The starting design is a 76-residue helical minibinder set against a DUF1667 domain-containing protein from Aminiphilus. All structures here are computed, and every statement about binding is a prediction from a modeled interface, not a measurement.

Target sequence: MSGARLVSRLEFLCVICPNGCDLVVAVEGTSPPKVLDVTGHRCPRGVDYAVSEVECPLRSIASSVRIQCGEMPLASVRTDRPIPLNSVFGVMEELRRCVAEAPVRIGDVLLEHAAGTVCRILVTRNVERLEKGGCQKG

Starting binder sequence: SRRERIKRRLIRIFRKNRKKSSKKIARKFRKVLKEKYGLKVEKLPEEVFVDFVEKNKEGNEEMILYNFDILLDVLQ

Folding the sequences together gives this model.
Amino acid sequence: MSGARLVSRLEFLCVICPNGCDLVVAVEGTSPPKVLDVTGHRCPRGVDYAVSEVECPLRSIASSVRIQCGEMPLASVRTDRPIPLNSVFGVMEELRRCVAEAPVRIGDVLLEHAAGTVCRILVTRNVERLEKGGCQKG
Amino acid sequence: SRRERIKRRLIRIFRKNRKKSSKKIARKFRKVLKEKYGLKVEKLPEEVFVDFVEKNKEGNEEMILYNFDILLDVLQ
């Protein structure tokens, strides 16, 4: 009797394979939630997708980092991989405190383990170094 | 606080203008920040504001508010 309330049913459209399977996922409502069953799939990747989205939803972040000695003081950045949804807040807090020195180039890695996650923070906008002598390395 | 009031105003502008181009939204942000709050928006080129709007169009409100904090930290 104790587990009957904890089971729910979720429906997902699988975007992994060309069939576009309608997945039905039985979920135990624990913390974190657990997938009990996946049906409607036609390939194993659909199962993996459903399990990941239920048990550890992942998100990507687009944000900005302060740039010292740059032609402009901010550069756009992104996470190099999706991160757990519950880690997003911590990553964004760290980005707010982060300062990088110009120049930065698209693809540069500014942080290797943002907020203790495995993700890297990548530059998505070039920022050139300010050439005037008024800039000091801080 | 003043910062929180600014952020609330900016998120309202973003919501009300969600169908407009990123450039138009960016111009509204710059205008309000300069004219209403006296911030030195010239510290950031217009394209930085356009970029800011572009990357936040599909973000959730909490992430957008954090990105506003980064932006405002520079303008103060």

The binder rests mainly on its fourth and fifth helices. Helix 4 and the preceding loop meet target loop residues M72, P73 and R125, along with strand residues A62, S63, S64, L74 and S76. Helix 5 also lies on the strands and reaches the helical target residues V88, F89, M92 and R96. Each mutant is made from and compared with the reference, the best design so far.

Problem: Binder P45 touches target M72, E47 pairs with target R125, I70 lies against target S64 and R96, and D73 pairs with that same arginine. What follows from P45M, E47Q, I70W and D73Y?

Solution: The mutant is predicted to bind far worse. It has no reliable pose, so its contacts cannot be read. Two large aromatic groups may crowd the interface, but no single replacement can be blamed.

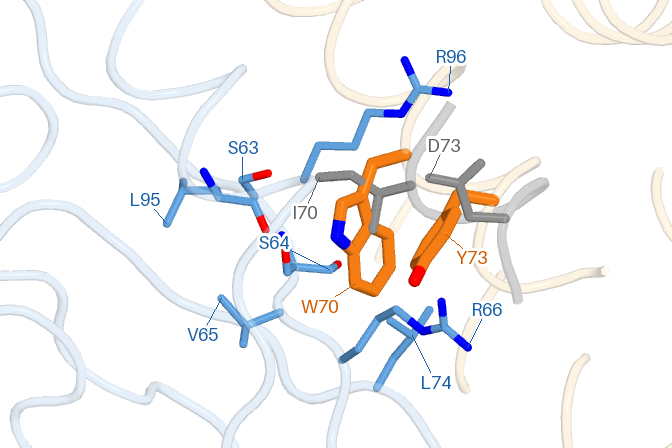
I70W and D73Y overlaid on the reference pose near target S64, R66 and R96, with old side chains gray, new ones orange and target residues blue. These views use one predicted model apiece and draw its polar contacts as dashes; the description keeps to bonds found in a majority of the models.

Problem: Binder P45 rests on target M72, while L71 in helix 5 grazes target L74. How do P45V and L71S fare?

Solution: Predicted affinity is much lower, and the binder's placement becomes uncertain. Losing proline may loosen the loop before helix 4, or serine may weaken the packing of helix 5.

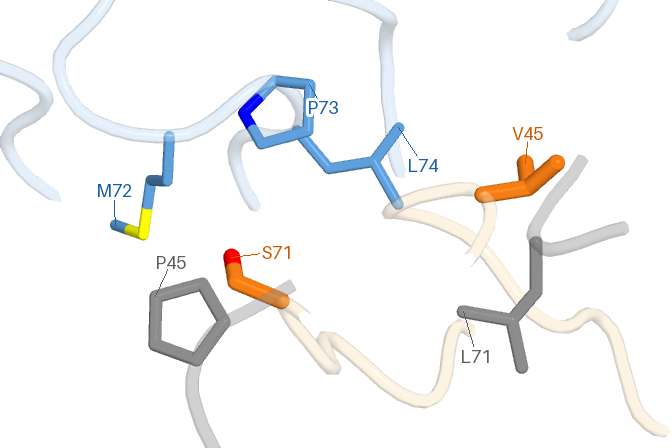
P45V and L71S overlaid on the reference pose beside target M72, P73 and L74.

Problem: Binder E4 in helix 1 has no lasting target contact, whereas M63 in helix 5 sits against target I61 and V88. What do E4R and M63V do?

Solution: The pair is predicted to be very harmful, and no dependable pose emerges. Short, branched valine may fail to reach the hydrophobic patch, though the charge reversal could also matter.

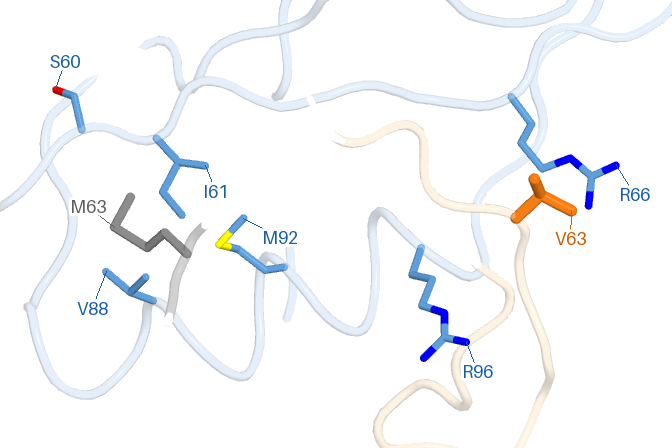
M63V overlaid on the reference pose near target I61, V88 and M92.

Problem: Binder D51 in helix 4 forms a salt bridge with target R125, and binder loop residue G59 makes no steady contact. What is the effect of D51E with G59N?

Solution: This mutant is predicted to bind better and becomes the reference. E51 keeps the salt bridge and adds a hydrogen bond to target S76, N59 bonds to the backbone of target A62, and binder M63 gains contact with target R59. Greater reach probably allows both new bonds, though their contributions cannot be separated.

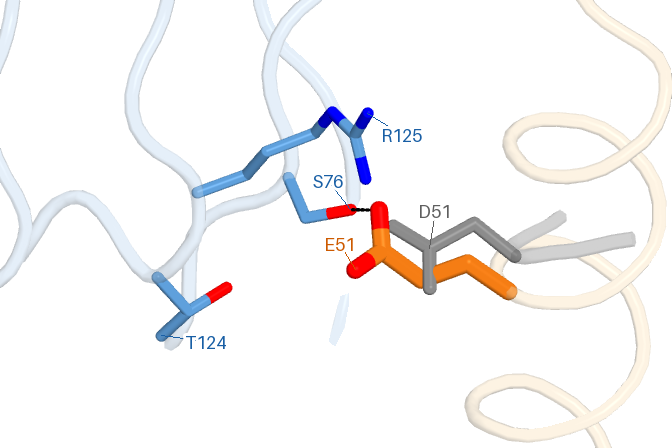
D51E beside target S76, T124 and R125.

Problem: Binder N59 and N67 both hydrogen-bond to the backbone of target A62, and N67, in helix 5, also bonds to target S63. What happens with N59T and N67S?

Solution: Predicted affinity is lower. Both new residues merely brush the target, and binder K55 trades its bonds to target S63 and S64 for one to T124. The short hydroxyl side chains seem unable to stand in for amides along this strand.

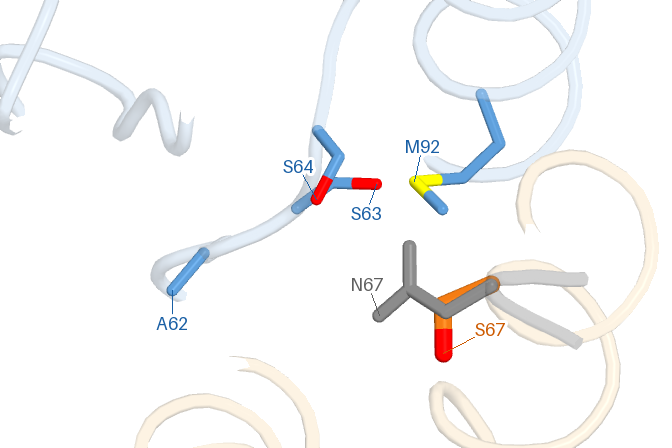
N67S near target A62, S63, S64 and M92.

Problem: Binder R3 lies near the like-charged target R96, binder D69 pairs with that arginine, and P45 touches target M72. How does a mutant with R3K, P45V and D69S compare?

Solution: It is predicted to bind much worse and cannot be placed reliably. Suspicion falls again on the lost proline, although serine also removes an acid and the effects are not separated.

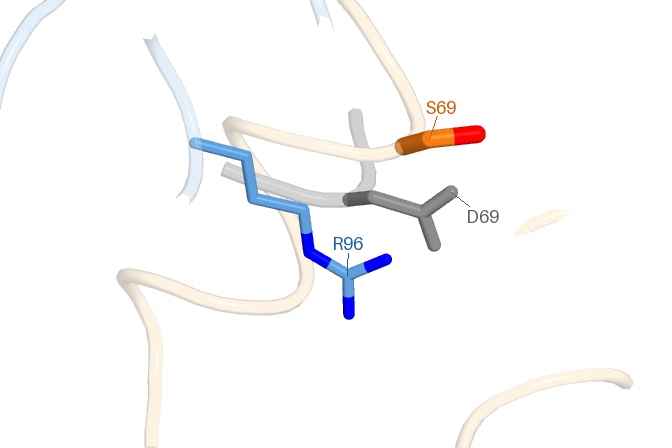
D69S overlaid on the reference pose beside target R96.

Problem: Binder K55 in helix 4 lies on target A62 and S63 and hydrogen-bonds to S64, S76 and the S63 backbone. Binder E46 and N60 lack steady contacts. What comes of E46D, K55I and N60S?

Solution: The set is predicted to be helpful, and all three replacements enter the reference. I55 gives up the hydrogen bonds but nestles against target A62, S63 and S76. Binder V48 gains packing with target L74, and E51 with target S76 and R125. A compact nonpolar group may suit these small strand residues better than a charge that is costly to bury, though the other replacements may contribute.

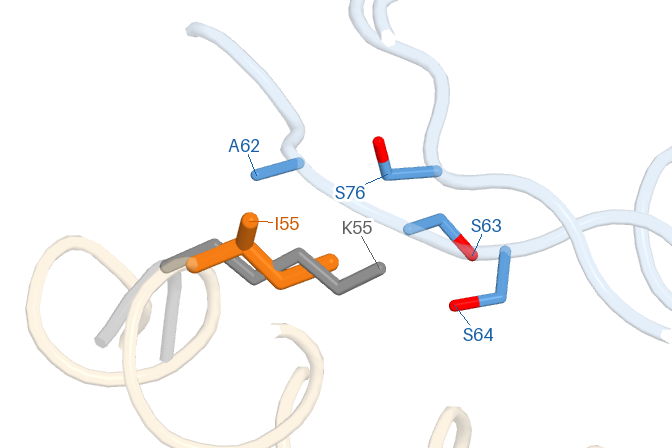
K55I with target A62, S63, S64 and S76.

Problem: In binder helix 5, E62 touches target F89, N67 bonds to target A62 and S63, D69 pairs with target R96, and L71 grazes target L74. What about E62D, N67L, D69K and L71F?

Solution: Predicted affinity is far lower, with no trustworthy pose. Leucine cannot make the amide's hydrogen bonds, and lysine would put a positive charge beside target R96. Either could contribute.

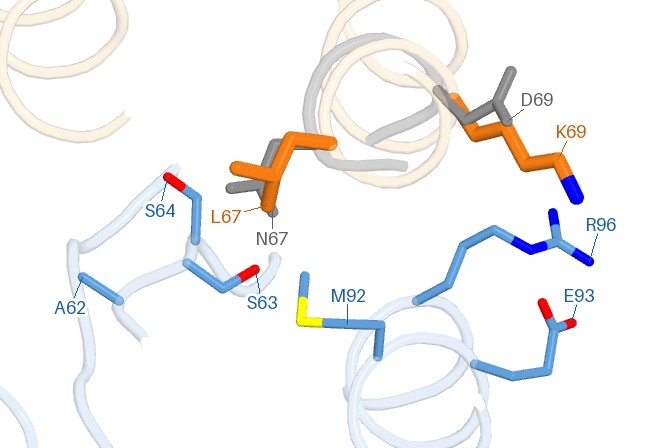
N67L and D69K with target A62, S63, M92 and R96.

Problem: Binder E51 engages target S76 and R125, and M63 touches target R59, V88 and M92. Binder D69 and D73 pair with target R96, and D73 also has a backbone hydrogen bond with target R66. What do E51D, M63F, D69P and D73S yield?

Solution: Together they are predicted to be harmless but no improvement, so the reference stays. D51 keeps only its salt bridge, and both bridges to target R96 vanish. F63 extends its contacts to target I61, L85 and F89, and this broader hydrophobic packing may offset the losses.

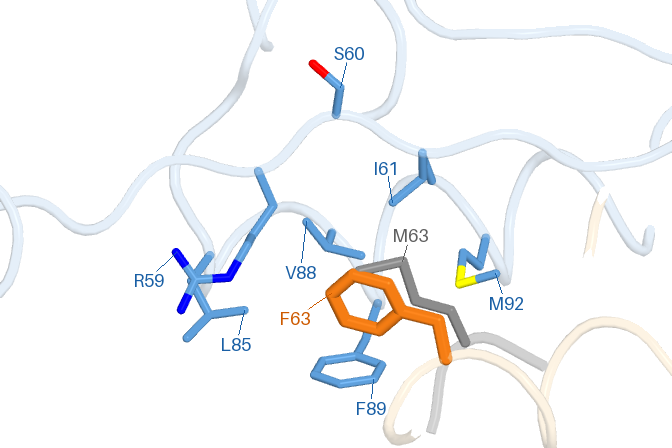
M63F among target R59, I61, L85, V88, F89 and M92.

Problem: Binder F52 in helix 4 skims target S64, E62 touches target F89, and D73 engages target R66 and R96. How do F52E, E62D and D73S fare?

Solution: The mutant is predicted to bind far worse. E52 has no steady contact, D62 still touches target F89, S73 only grazes target R66, and binder V48 leaves target L74. Since the previous mutant tolerates D73S, a plausible cause is that a charge at position 52 disturbs the binder's own packing.

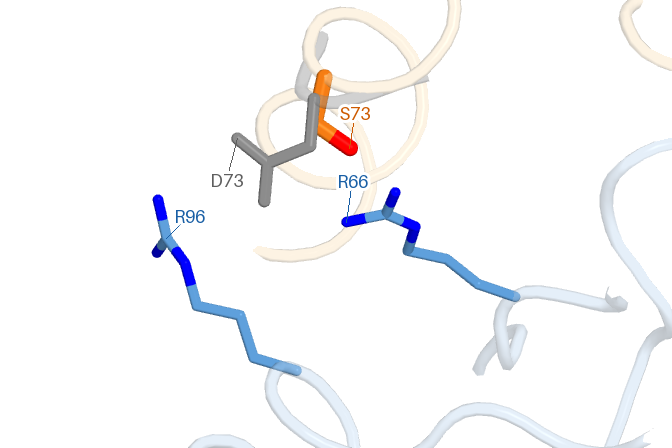
D73S near target R66 and R96.

Problem: Binder Y66 in helix 5 lies against target F89 and M92. Binder K24, L39 and F49, in helices 2, 3 and 4, make no steady target contact. What results from K24E, L39G, F49L and Y66M?

Solution: Predicted affinity is higher, and all four are carried forward. M66 keeps the same partners. Binder P45 gains target P73 and M63 gains target I61, while binder L44 and E62 lose packing and E51 loses its hydrogen bond to target S76. Flexible methionine may fit the hydrophobic surface better, but the contacts do not clearly explain the gain.

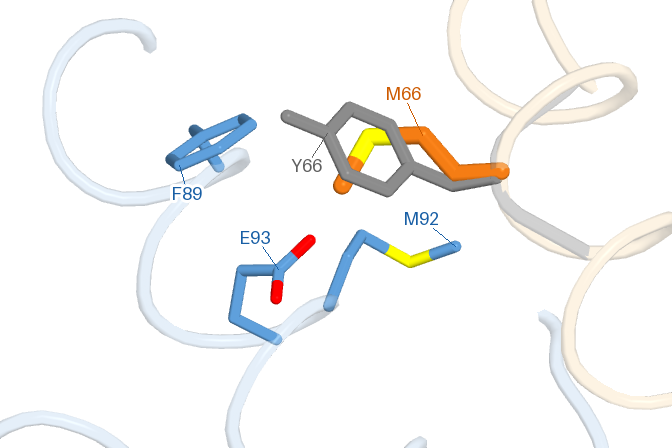
Y66M beside target F89, M92 and E93.

Problem: Binder L44 and F52 lightly touch target P73 and S64, respectively. Binder N67 bonds to target A62 and S63 and rests on M92. What is expected of L44V, F52M and N67G?

Solution: These replacements are predicted to be very harmful. V44 loses contact, M52 still skims target S64, and G67 only brushes target M92. Binder P45 and I55 also lose some packing. Glycine removes the amide and may destabilize helix 5, making it a likely contributor.

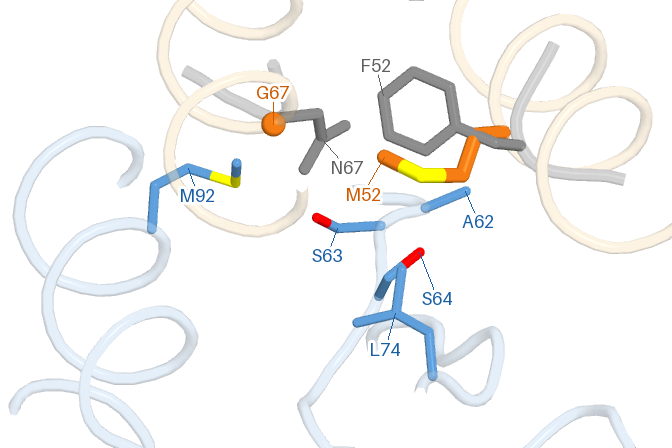
N67G and F52M near target A62, S63, S64 and M92.

Problem: Neither binder K19, in a loop, nor D46, in helix 4, holds a steady target contact. What do K19G and D46M do?

Solution: Predicted affinity is about the same, and the reference is kept. The new residues do not engage the target either, which probably explains the indifference.

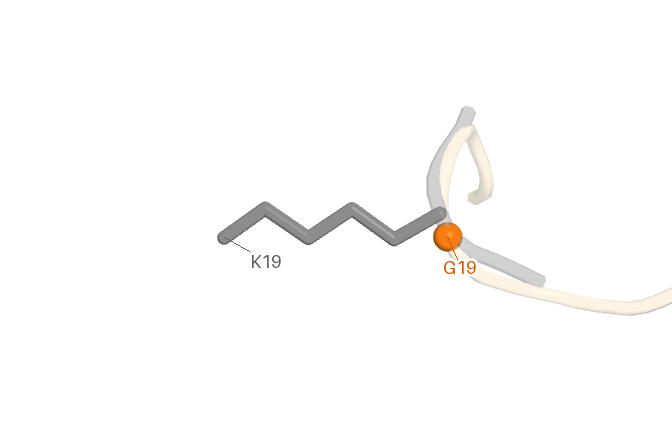
K19G, with no target residue near enough to draw.

Problem: Binder E51 pairs with target R125, N67 bonds to target A62 and S63, and I70 lies against target S64, L95 and R96. How do E51R, N67R and I70P compare?

Solution: The mutant is predicted to bind much worse. R51 bonds to target S76 and T124 but faces the positive R125. R67 keeps the bond to target A62 and loses that to S63, P70 retains only target S64, and binder N59 loses its hydrogen bond. Repulsion and a proline within the helix plausibly outweigh the new contacts.

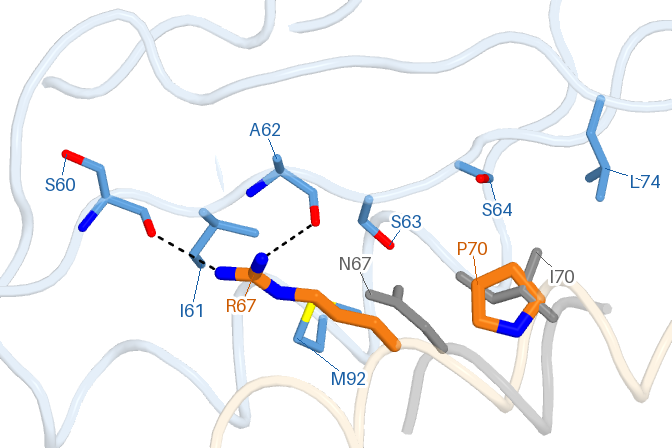
N67R and I70P with target I61, A62, S63, S64 and M92.

Problem: In binder helix 4, E47 touches target M72 and pairs with R125, while V48 rests on target M72 and L74. What happens with E47R and V48T?

Solution: The pair is predicted to be harmless, with no clear gain, and is not kept. R47 still touches target M72 and now pairs with target E71, while T48 lies on target P73 and L74. One salt bridge apparently substitutes for another.

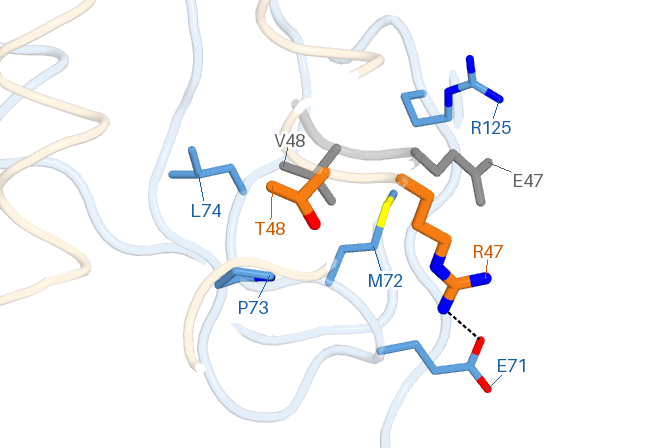
V48T and E47R beside target E71, M72, P73, L74 and R125.

Problem: Binder E51 and D73 pair with target R125 and R96, respectively, and M66 covers target F89 and M92. What follows from E51L, M66F and D73E?

Solution: Predicted affinity is much lower, and the pose is too uncertain to interpret. Leucine cannot pair with arginine, and a rigid ring may fit less well than methionine, but the cause is unresolved.

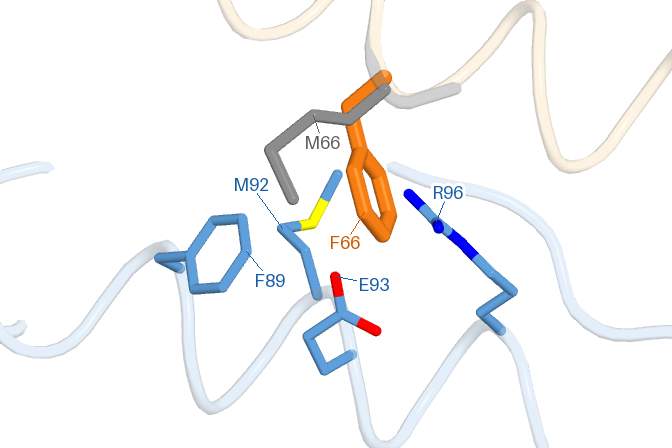
M66F near target F89, M92, E93 and R96.

Problem: Binder I55 covers target A62, S63 and S76, and N59 bonds to target A62. Binder M63 touches target I61 and V88, and M66 touches target F89 and M92. What do I55K, N59L, M63L and M66Y produce?

Solution: The combination is predicted to be strongly harmful. K55 touches target A62 and bonds to T124, while L59 loses the backbone bond. L63 shifts to target V88 and F89, and Y66 to target M92 and E93. Undoing parts of three earlier gains probably adds up.

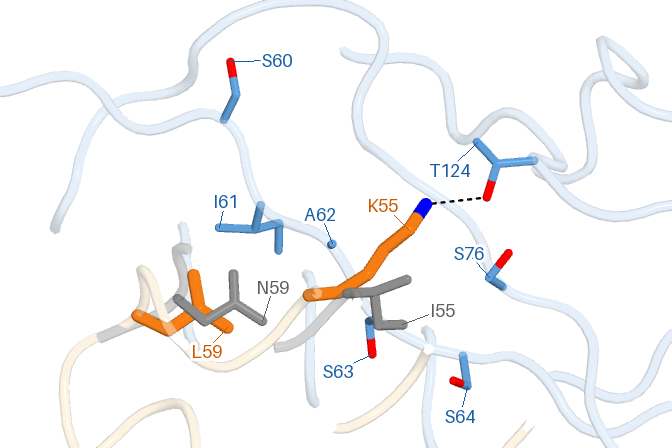
I55K and N59L near target A62, S63, S76 and T124.

The best design is the standing reference, carrying K24E, L39G, E46D, F49L, D51E, K55I, G59N, N60S and Y66M. It is predicted to bind far better than the start, with a confidently modeled interface.

Final binder sequence: SRRERIKRRLIRIFRKNRKKSSKEIARKFRKVLKEKYGGKVEKLPDEVLVEFVEINKENSEEMILMNFDILLDVLQ

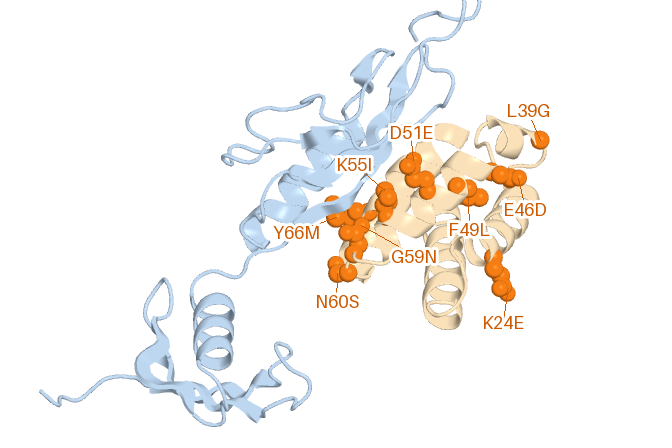
The final complex, with the target pale blue, the binder pale orange and side chains that differ from the start as orange spheres.

Because every mutant combines replacements, the preferences at single positions are inferences. Along the target strands, the predictions favor asparagines at binder positions 59 and 67 to bond with the backbone of target A62, and a compact nonpolar residue such as isoleucine at 55. Over target I61, V88, F89 and M92, they favor methionine at binder positions 63 and 66, with phenylalanine a possible alternative at 63. Binder P45, V48 and V74 cover target M72 through L74, and binder I70 spans target S64, L95 and R96.

Among charges, the predictions favor glutamate at binder position 51, facing target R125. Position 47 appears to accept either charge, and the acids at 69 and 73 that face target R96 may be dispensable when packing grows elsewhere. The predictions argue against replacing binder P45 or N67, shortening M63 to valine, putting a charge at 52, or placing proline or tryptophan at 70.